Antibody variants against an ArsR family regulator

A helical phenylalanine stands out among the largely small or polar residues of the site considered here. It belongs to the target, a bacterial DNA-binding transcriptional regulator of the ArsR family, and the binder is an antibody Fv. All structures and shifts in binding come from computation, not experiment.

Target sequence: MTSSEERAGQDAEARADAFFHALADRTRRDILRRVLAGEHSVSTLAERYDMSFAAVQKHVAVLERAGLLTKRRVGRQALATGDVEAVRSMSAMLTELEGIWRGRVARMDDLLAEPSGPAAITEETTTAAPTTEKD

Starting Fv: VH: QVQLVQSGAEVKKPGASVKVSCKGSGYTFTIYIMHWVRQAPGQRLEWIGEILPGEGGAKYNQKFKGRVTLTVDISASTAYMELSSLRSEDTAVYYCARGSNKIEPGQIDIWGQGTLVTVSS VL: DVVMTQSPLSLPVTPGEPASISCRSSQSLLDSNGDTFFNWYLQKPGQSPQLLIYGASNRASGVPDRFSGSGSGTDFTLKISRVEAEDVGVYYCMQELLKPDTFGQGTKVEIK

Backbone model:
């Protein structure tokens, strides 16, 4: 493993930590939903919430540090826009976690379907084709 | 040296309007929230509202619903508070105050000198 | 509205002695980021308010270290380790997490 690969791995873990921290808040999830649907200034976002501009600015900053939104200046305004690629990246991570579980279930089904004796009791995690996916 | 300098004292009759100005200097006017706060004689401080000068968006204390308007003139680095339909209860010292920027938690750190508005028949 | 309640409302002090002012909010001032949107101000006679403490415990620039703030959630305290004559005035707590921003009643500190 090279120093570049080690640093890239550490950077990816830091981004994942920031992502989950940013979304561990009801208000920030709502803000993200809005900025994915369209561009918003802090003023327009703040209209939705019973909190100060300072509190809304802090939430936006947390989302921005996590890479979940970007801002650009348009005249005197800073417009926030959701970063769909960041959301897709985290969605892929969650899908991978689910896939680990599906693999275990598929191996359990294979073992239960085998008519032979003890060899069927050996279990390993493997991928199974999902019949239904919820979420 | 960050300063907020307000317009001078005003005497108004009930039903009139007043517009208080607040000129900021020594800092980047557009990135700090501007607050307006008043203090009636012998009473606690009362928050009127806040405005984001760069965006012009404002939030108001519902107590003043429909009577207060906050605006800015970015080119003059000046914020304005207009209070309409004045009542004797609006007699107070009115302050502008600078709030948080995008980097730090919200706090009101620099205050203007205050503008006495007297409403009397 | 978040109600801010100070105690005491009047605090006569002897120079050199400690002083303590309490403030209670009707709801938590801690946000999900761990920031507390609570400040202390001093309004000296004839002057505008000046910031003493922000974020419950951080001294503003130029504020002597005899001033300290503590507390979390709903209960906050301002302490002056040794009161000086220049510390007289009215002390206000303030929250700015939820609109409208609200202030306590004030605590008048004066030399007895």
């Amino acid at each position: 493993m090279t120093s570049s690969e080690e640093r890239a791995g550490q950077d990816a873990e830091a981004r994942a930590d920031a992502f989950f921290h940013a979304l561990a808040d009801r208000t920030r999830r709502d803000i993200l939903r809005r900025v994915l649907a369209g561009e918003h200034s802090v003023s327009t976002l703040a209209e939705r919430y019973d909190m100060s501009f300072a509190a809304v600015q802090k939430h936006v900053a947390v989302l921005e540090r996590a890479g979940l939104l970007t801002k650009r200046r348009v005249g005197r305004q800073a417009l926030a826009t959701g970063d769909v690629e960041a959301v897709r990246s985290m969605s892929a991570m969650l899908t991978e976690l689910e896939g680990i579980w599906r693999g275990r279930v598929a191996r359990m089904d294979d073992l239960l379907a085998e008519p032979s004796g003890p060899a069927a009791i050996t279990e390993e995690t493997t991928t199974a084709a999902p019949t239904t996916e919820k979420d | 040296q960050v300063q907020l300098v307000q317009s001078g004292a005003e005497v108004k009759k009930p039903g009139a309007s007043v517009k208080v100005s607040c000129k900021g200097s020594g800092y980047t006017f557009t990135i700090y929230i501007m607050h307006w706060v008043r203090q009636a004689p012998g009473q606690r401080l009362e928050w009127i509202g806040e405005i984001l000068p760069g965006e012009g968006g404002a939030k108001y204390n519902q107590k003043f619903k429909g009577r207060v308007t906050l605006t800015v003139d970015i080119s003059a680095s000046t914020a304005y508070m207009e209070l309409s339909s004045l009542r004797s209860e609006d007699t107070a010292v009115y302050y502008c105050a600078r709030g948080s920027n995008k980097i730090e938690p919200g706090q009101i750190d620099i205050w203007g000198q205050g503008t006495l508005v007297t409403v009397s028949s | 509205d978040v109600v801010m309640t100070q105690s005491p409302l009047s605090l006569p002090v002897t120079p050199g002695e400690p002083a303590s002012i309490s403030c209670r909010s009707s709801q938590s001032l801690l946000d999900s980021n761990g920031d507390t949107f609570f400040n202390w101000y001093l309004q000296k006679p004839g002057q505008s308010p000046q910031l003493l403490i922000y974020g419950a415990s951080n001294r503003a620039s130029g504020v002597p270290d005899r001033f300290s703030g503590s507390g979390s959630g709903t209960d906050f305290t301002l302490k002056i380790s040794r009161v000086e004559a220049e510390d007289v005035g009215v002390y206000y707590c303030m929250q700015e997490l939820l609109k409208p921003d609200t202030f306590g009643q004030g605590t008048k500190v004066e030399i007895k």

Numbering runs sequentially along each chain. Initially, the heavy chain covers that phenylalanine, F53, and target S41 to S43, while the light chain meets target D25, R28, K58 and the loop from D50 to S52.

(1) Heavy-chain I31→D in CDR-H1 and L52→D in CDR-H2 together are expected to give a stronger binder than the start. I31 has no steady contact, whereas D31 forms a salt bridge with target R73. D52 trades the leucine's packing against target V42 and F53 for a hydrogen bond to S43. Both carboxylates find suitable polar partners, so neither can take sole credit. This mutant becomes the current lead.

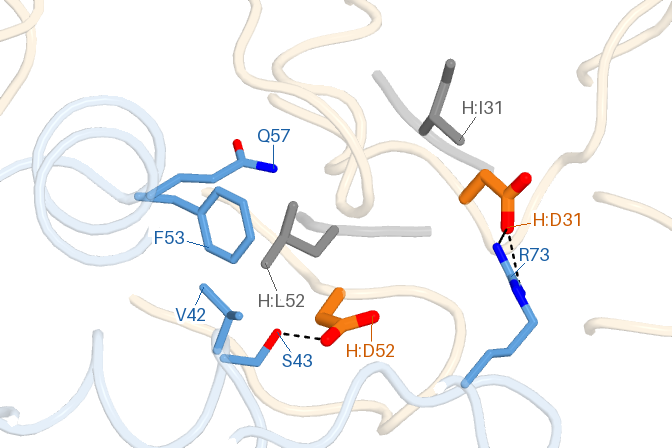
Heavy-chain I31→D and L52→D, with old side chains gray, new ones orange, and target V42, S43, F53, Q57 and R73 blue. Throughout, dashed lines are the polar contacts of just the one model drawn; some don't hold up in repeat predictions, and the text doesn't count them.

(2) With heavy-chain D31→W and G54→W, the mutant is expected to be a far weaker binder than the current lead. It cannot be placed reliably on the target. Tryptophan cannot keep the salt bridge to target R73, and may crowd R76, which the CDR-H2 glycine only grazes.

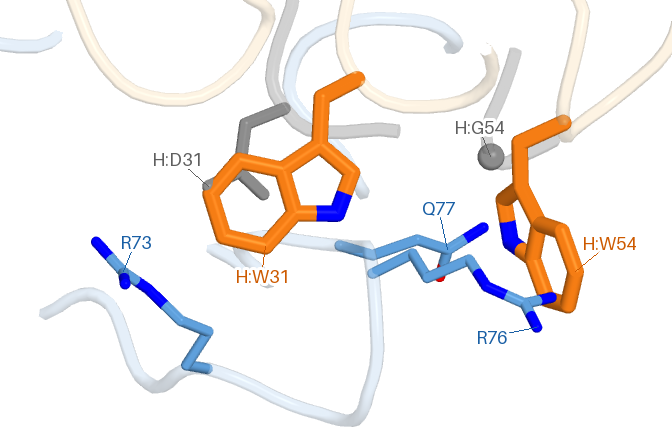
Heavy-chain D31→W and G54→W beside target R73, R76 and Q77.

(3) Pairing heavy-chain S100→E with light-chain N33→H is expected to make a much weaker binder. In the current lead, S100 of CDR-H3 touches target F53 and hydrogen-bonds to Q57, while N33 of CDR-L1 bonds to target R28 and touches V62. Larger residues may not fit these spaces, though the mutant's own contacts are uncertain.

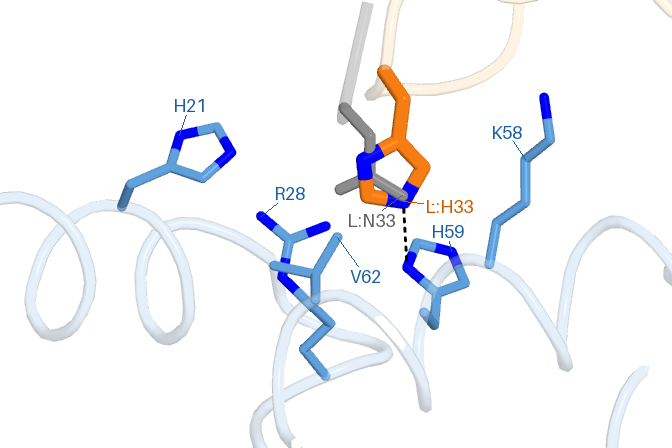
Light-chain N33→H among target H21, R28, K58, H59 and V62.

(4) Heavy-chain G106→N with light-chain S32→D yields what is expected to be a weaker binder. The CDR-H3 glycine skims target A54 and Q57, and the CDR-L1 serine hydrogen-bonds to target D25 and R28. A hydroxyl suits both charges, whereas aspartate might repel D25, but no dependable model of this double mutant confirms that.

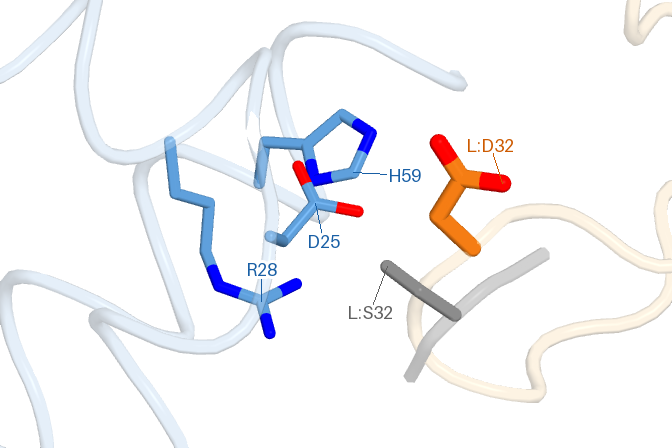
Light-chain S32→D with target D25, R28 and H59.

(5) Light-chain D35→G, alone in CDR-L1, is expected to weaken the binder. The aspartate lies against target K58 and forms a salt bridge with it. The new arrangement is unresolved, but glycine has no side chain to offer, making the lost charge pair a likely cause.

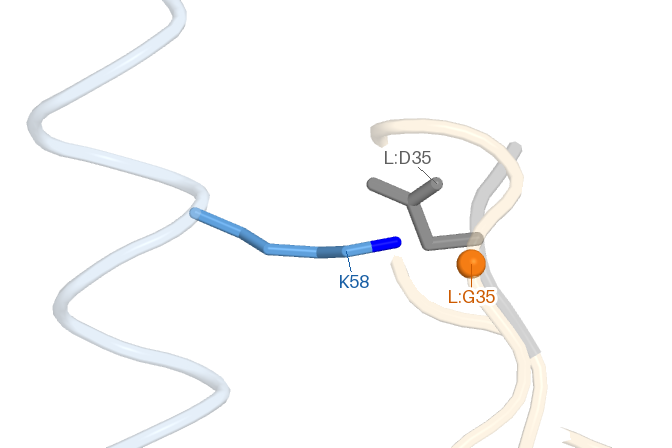
Light-chain D35→G and target K58.

(6) The light-chain D101→L mutant is expected to be a far stronger binder. Either residue at this CDR-L3 position only brushes target S52, so direct contact does not explain the gain. Nearby, light-chain E96 gains packing against target A54, and light-chain K99 takes over from heavy-chain K59 in bonding to the target A46 backbone. Removing the charge may help the loop settle. The mutation is carried into the current lead.

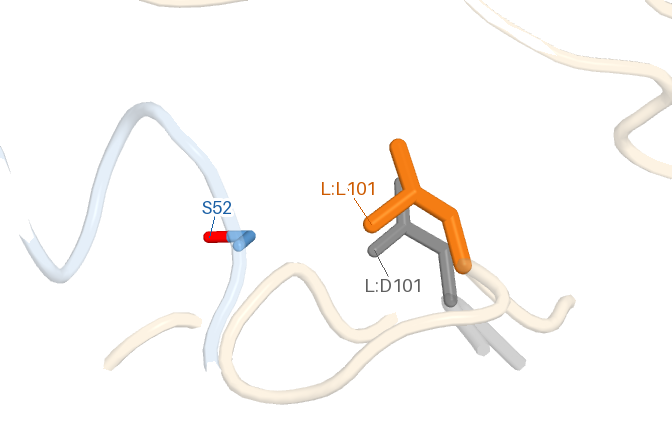
Light-chain D101→L near target S52.

(7) Heavy-chain E55→D in CDR-H2 is expected to leave binding about the same. Glutamate hydrogen-bonds to target S41 and rests against Q77, while the shorter aspartate scarcely reaches T44 and Q77. Those contacts therefore seem to contribute little. The current lead keeps E55.

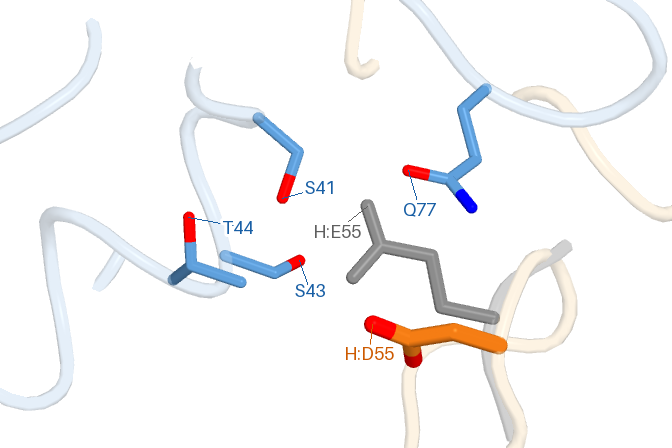
Heavy-chain E55→D with target S41, S43, T44 and Q77.

(8) From heavy-chain K59→R, also in CDR-H2, a stronger binder is expected. Arginine preserves the lysine's hydrogen bond to the target S43 backbone and its contact with E47, and adds packing against S43 and A46. Its broad guanidinium group plausibly covers this helix better at the same charge, although heavy-chain K102 leaves target F53. This mutant is now the current lead.

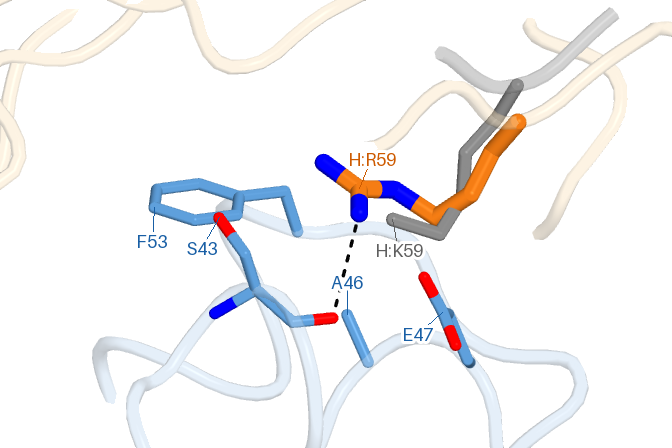
Heavy-chain K59→R beside target S43, A46, E47 and F53.

(9) Heavy-chain G54→K is expected to produce a weaker binder. Lysine packs against target R76, which glycine hardly meets, but heavy-chain T30 loses its own contact there. The bonds from heavy-chain D31 to target R73 and from heavy-chain S100 to target Q57 also disappear. Together with the earlier tryptophan mutant, this suggests little tolerance for bulk here.

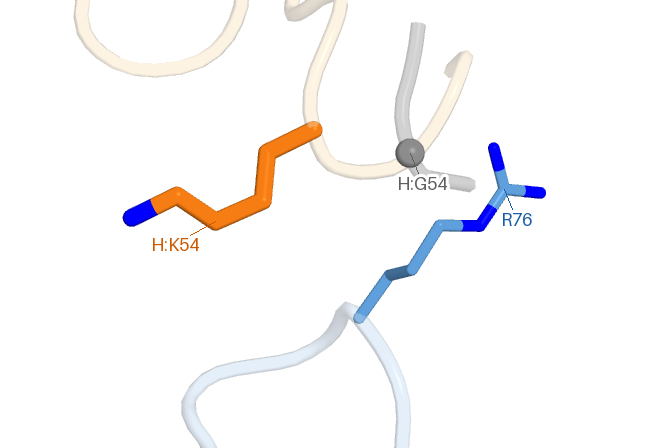
Heavy-chain G54→K and target R76.

(10) After heavy-chain I33→Y in CDR-H1, the Fv is expected to be a weaker binder. Tyrosine keeps the isoleucine's contact with target F53 and extends to V42. Although heavy-chain E50 and E55 gain hydrogen bonds, heavy-chain S100 loses its packing against target F53, as does heavy-chain R59 against target S43 and A46. The ring appears to displace useful neighbours.

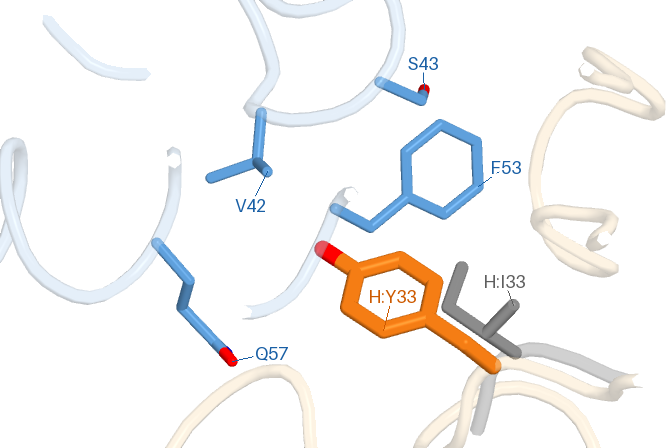
Heavy-chain I33→Y among target V42, S43, F53 and Q57.

(11) Combining heavy-chain D52→T with light-chain D31→E is expected to weaken binding. Threonine retains the hydrogen bond and packing at target S43. In CDR-L1, where aspartate only grazes target K58, glutamate bonds to H59 but approaches the like charge of D25, and light-chain N33 loses its bond to target R28. Repulsion is a plausible cause, though neither mutation is tested alone.

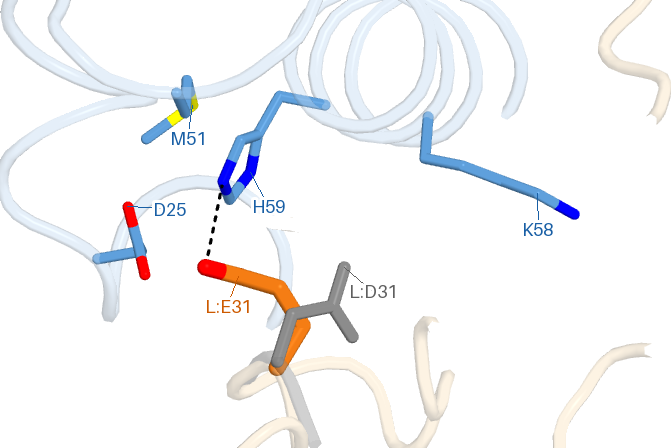
Light-chain D31→E with target D25, M51, K58 and H59.

(12) The mutant carrying heavy-chain I33→W and light-chain E96→D is expected to be a weaker binder. Tryptophan reaches beyond target F53 to V42, S43 and Q57, but heavy-chain R59 gives up target S43 and E47 for a bond to the A46 backbone. In CDR-L3, D96 keeps the main-chain bond to target S52 but falls short of A54. As with tyrosine, a large ring may cost more than it adds, though the shorter acid could share the blame.

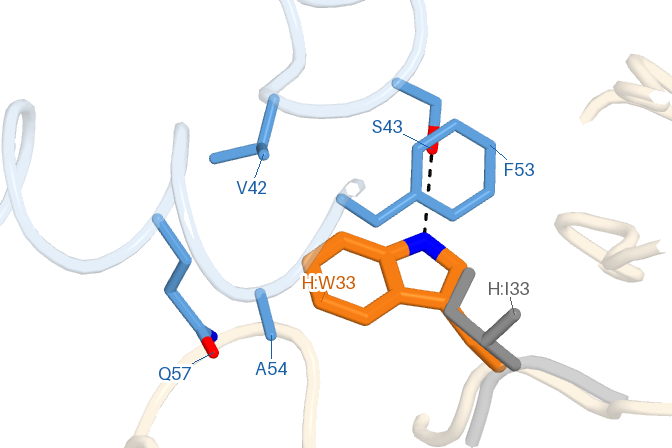
Heavy-chain I33→W among target V42, S43, F53, A54 and Q57.

(13) With light-chain L97→N in CDR-L3, a weaker binder is expected. Both residues make the same backbone-to-backbone hydrogen bond with target S52, so the contacts leave this result unexplained.

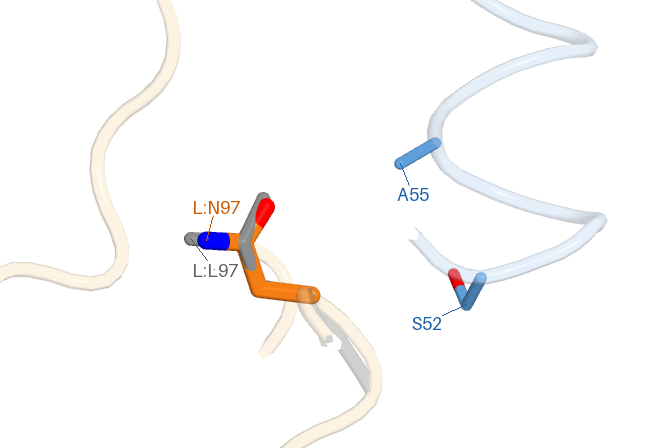
Light-chain L97→N near target S52 and A55.

(14) Light-chain F37→N in CDR-L1 is expected to make the Fv a weaker binder. The ring lies across target A54, A55 and K58, whereas asparagine offers only a hydrogen bond to K58. Light-chain N33 also loses touch with target V62. The alanine methyl groups and the lysine's hydrocarbon stem probably prefer a broad nonpolar partner.

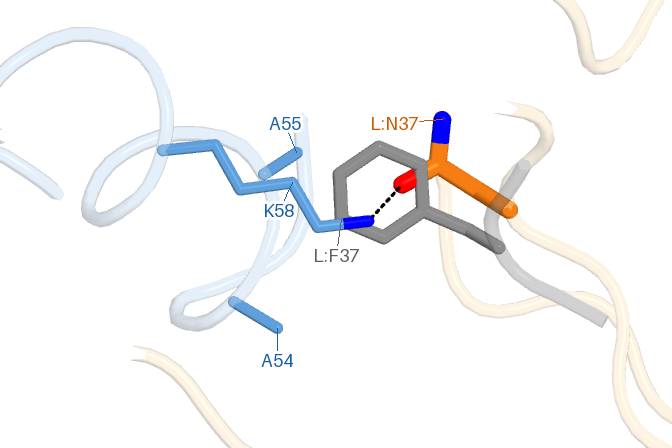
Light-chain F37→N beside target A54, A55 and K58.

(15) Heavy-chain R59→K together with light-chain K99→F is expected to give a far weaker binder. In CDR-L3, K99 hydrogen-bonds to the target backbone at A46, Y49 and D50; phenylalanine loses these bonds and merely lies against M51 and S52. Heavy-chain K59 keeps contact with target E47 but shifts its bond from S43 to A46. The loss exceeds the earlier difference between lysine and arginine alone, suggesting that K99→F contributes.

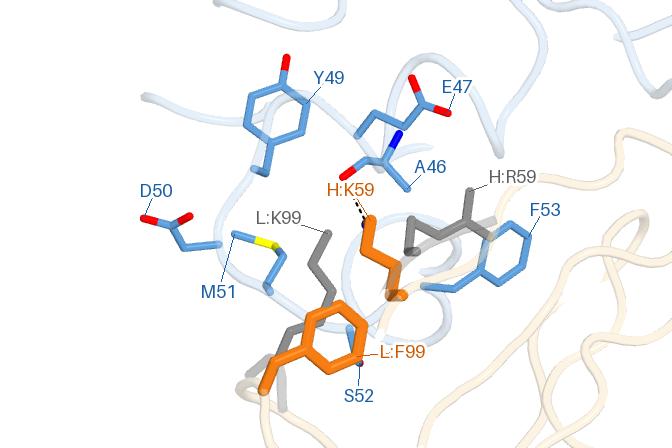
Light-chain K99→F and heavy-chain R59→K with target A46, E47 and Y49 to F53.

(16) The light-chain L98→I mutant is expected to be a comparable binder. This CDR-L3 leucine packs against target M51, while isoleucine only skims D50, M51 and S52, so the exact fit seems unimportant. The current lead stays unchanged.

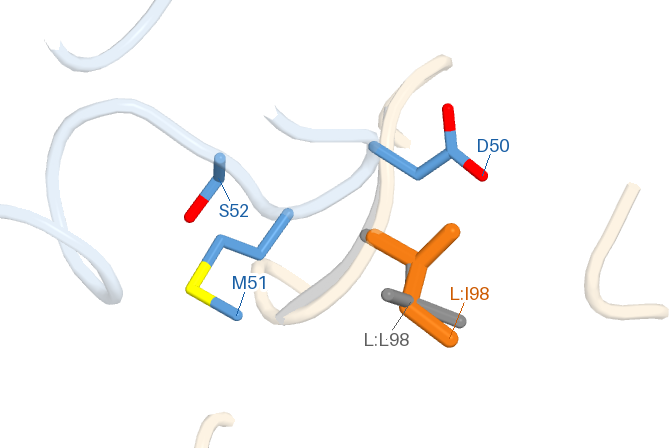
Light-chain L98→I near target D50, M51 and S52.

The best design overall is mutant 8, which carries heavy-chain I31→D, L52→D and K59→R with light-chain D101→L. Its interface is modelled with confidence, and it is expected to be a far stronger binder than the start.

Final Fv: VH: QVQLVQSGAEVKKPGASVKVSCKGSGYTFTDYIMHWVRQAPGQRLEWIGEIDPGEGGARYNQKFKGRVTLTVDISASTAYMELSSLRSEDTAVYYCARGSNKIEPGQIDIWGQGTLVTVSS VL: DVVMTQSPLSLPVTPGEPASISCRSSQSLLDSNGDTFFNWYLQKPGQSPQLLIYGASNRASGVPDRFSGSGSGTDFTLKISRVEAEDVGVYYCMQELLKPLTFGQGTKVEIK

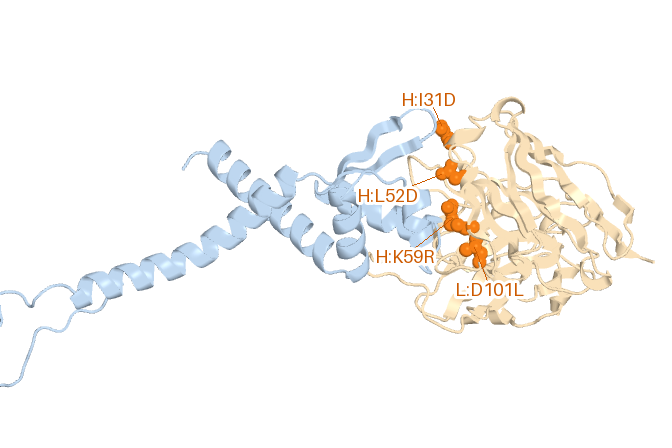
The final complex, with the target pale blue, the binder pale orange and side chains that differ from the start as orange spheres.

On the heavy chain, the predictions favor aspartates at 31 and 52, introduced as a pair, facing target R73 and S43, and arginine at 59 along the helix from target S43 to E47. Around target F53 they favor modest side chains, namely heavy-chain I33 and S100. On the light chain, they favor small polar S32 and N33 near target D25 and R28, an acid at 35 for target K58, and an aromatic ring at 37 over target A54 and A55. CDR-L3 fares best with K99 bonding to the target backbone and leucines at 97 and 101, whose benefit seems indirect.

The predictions disfavor bulk at heavy-chain 33 and 54 and, less certainly, acids brought close to target D25. Conservative mutations at heavy-chain 55 and light-chain 98 appear tolerated, but a new contact that displaces established ones tends to lower predicted binding.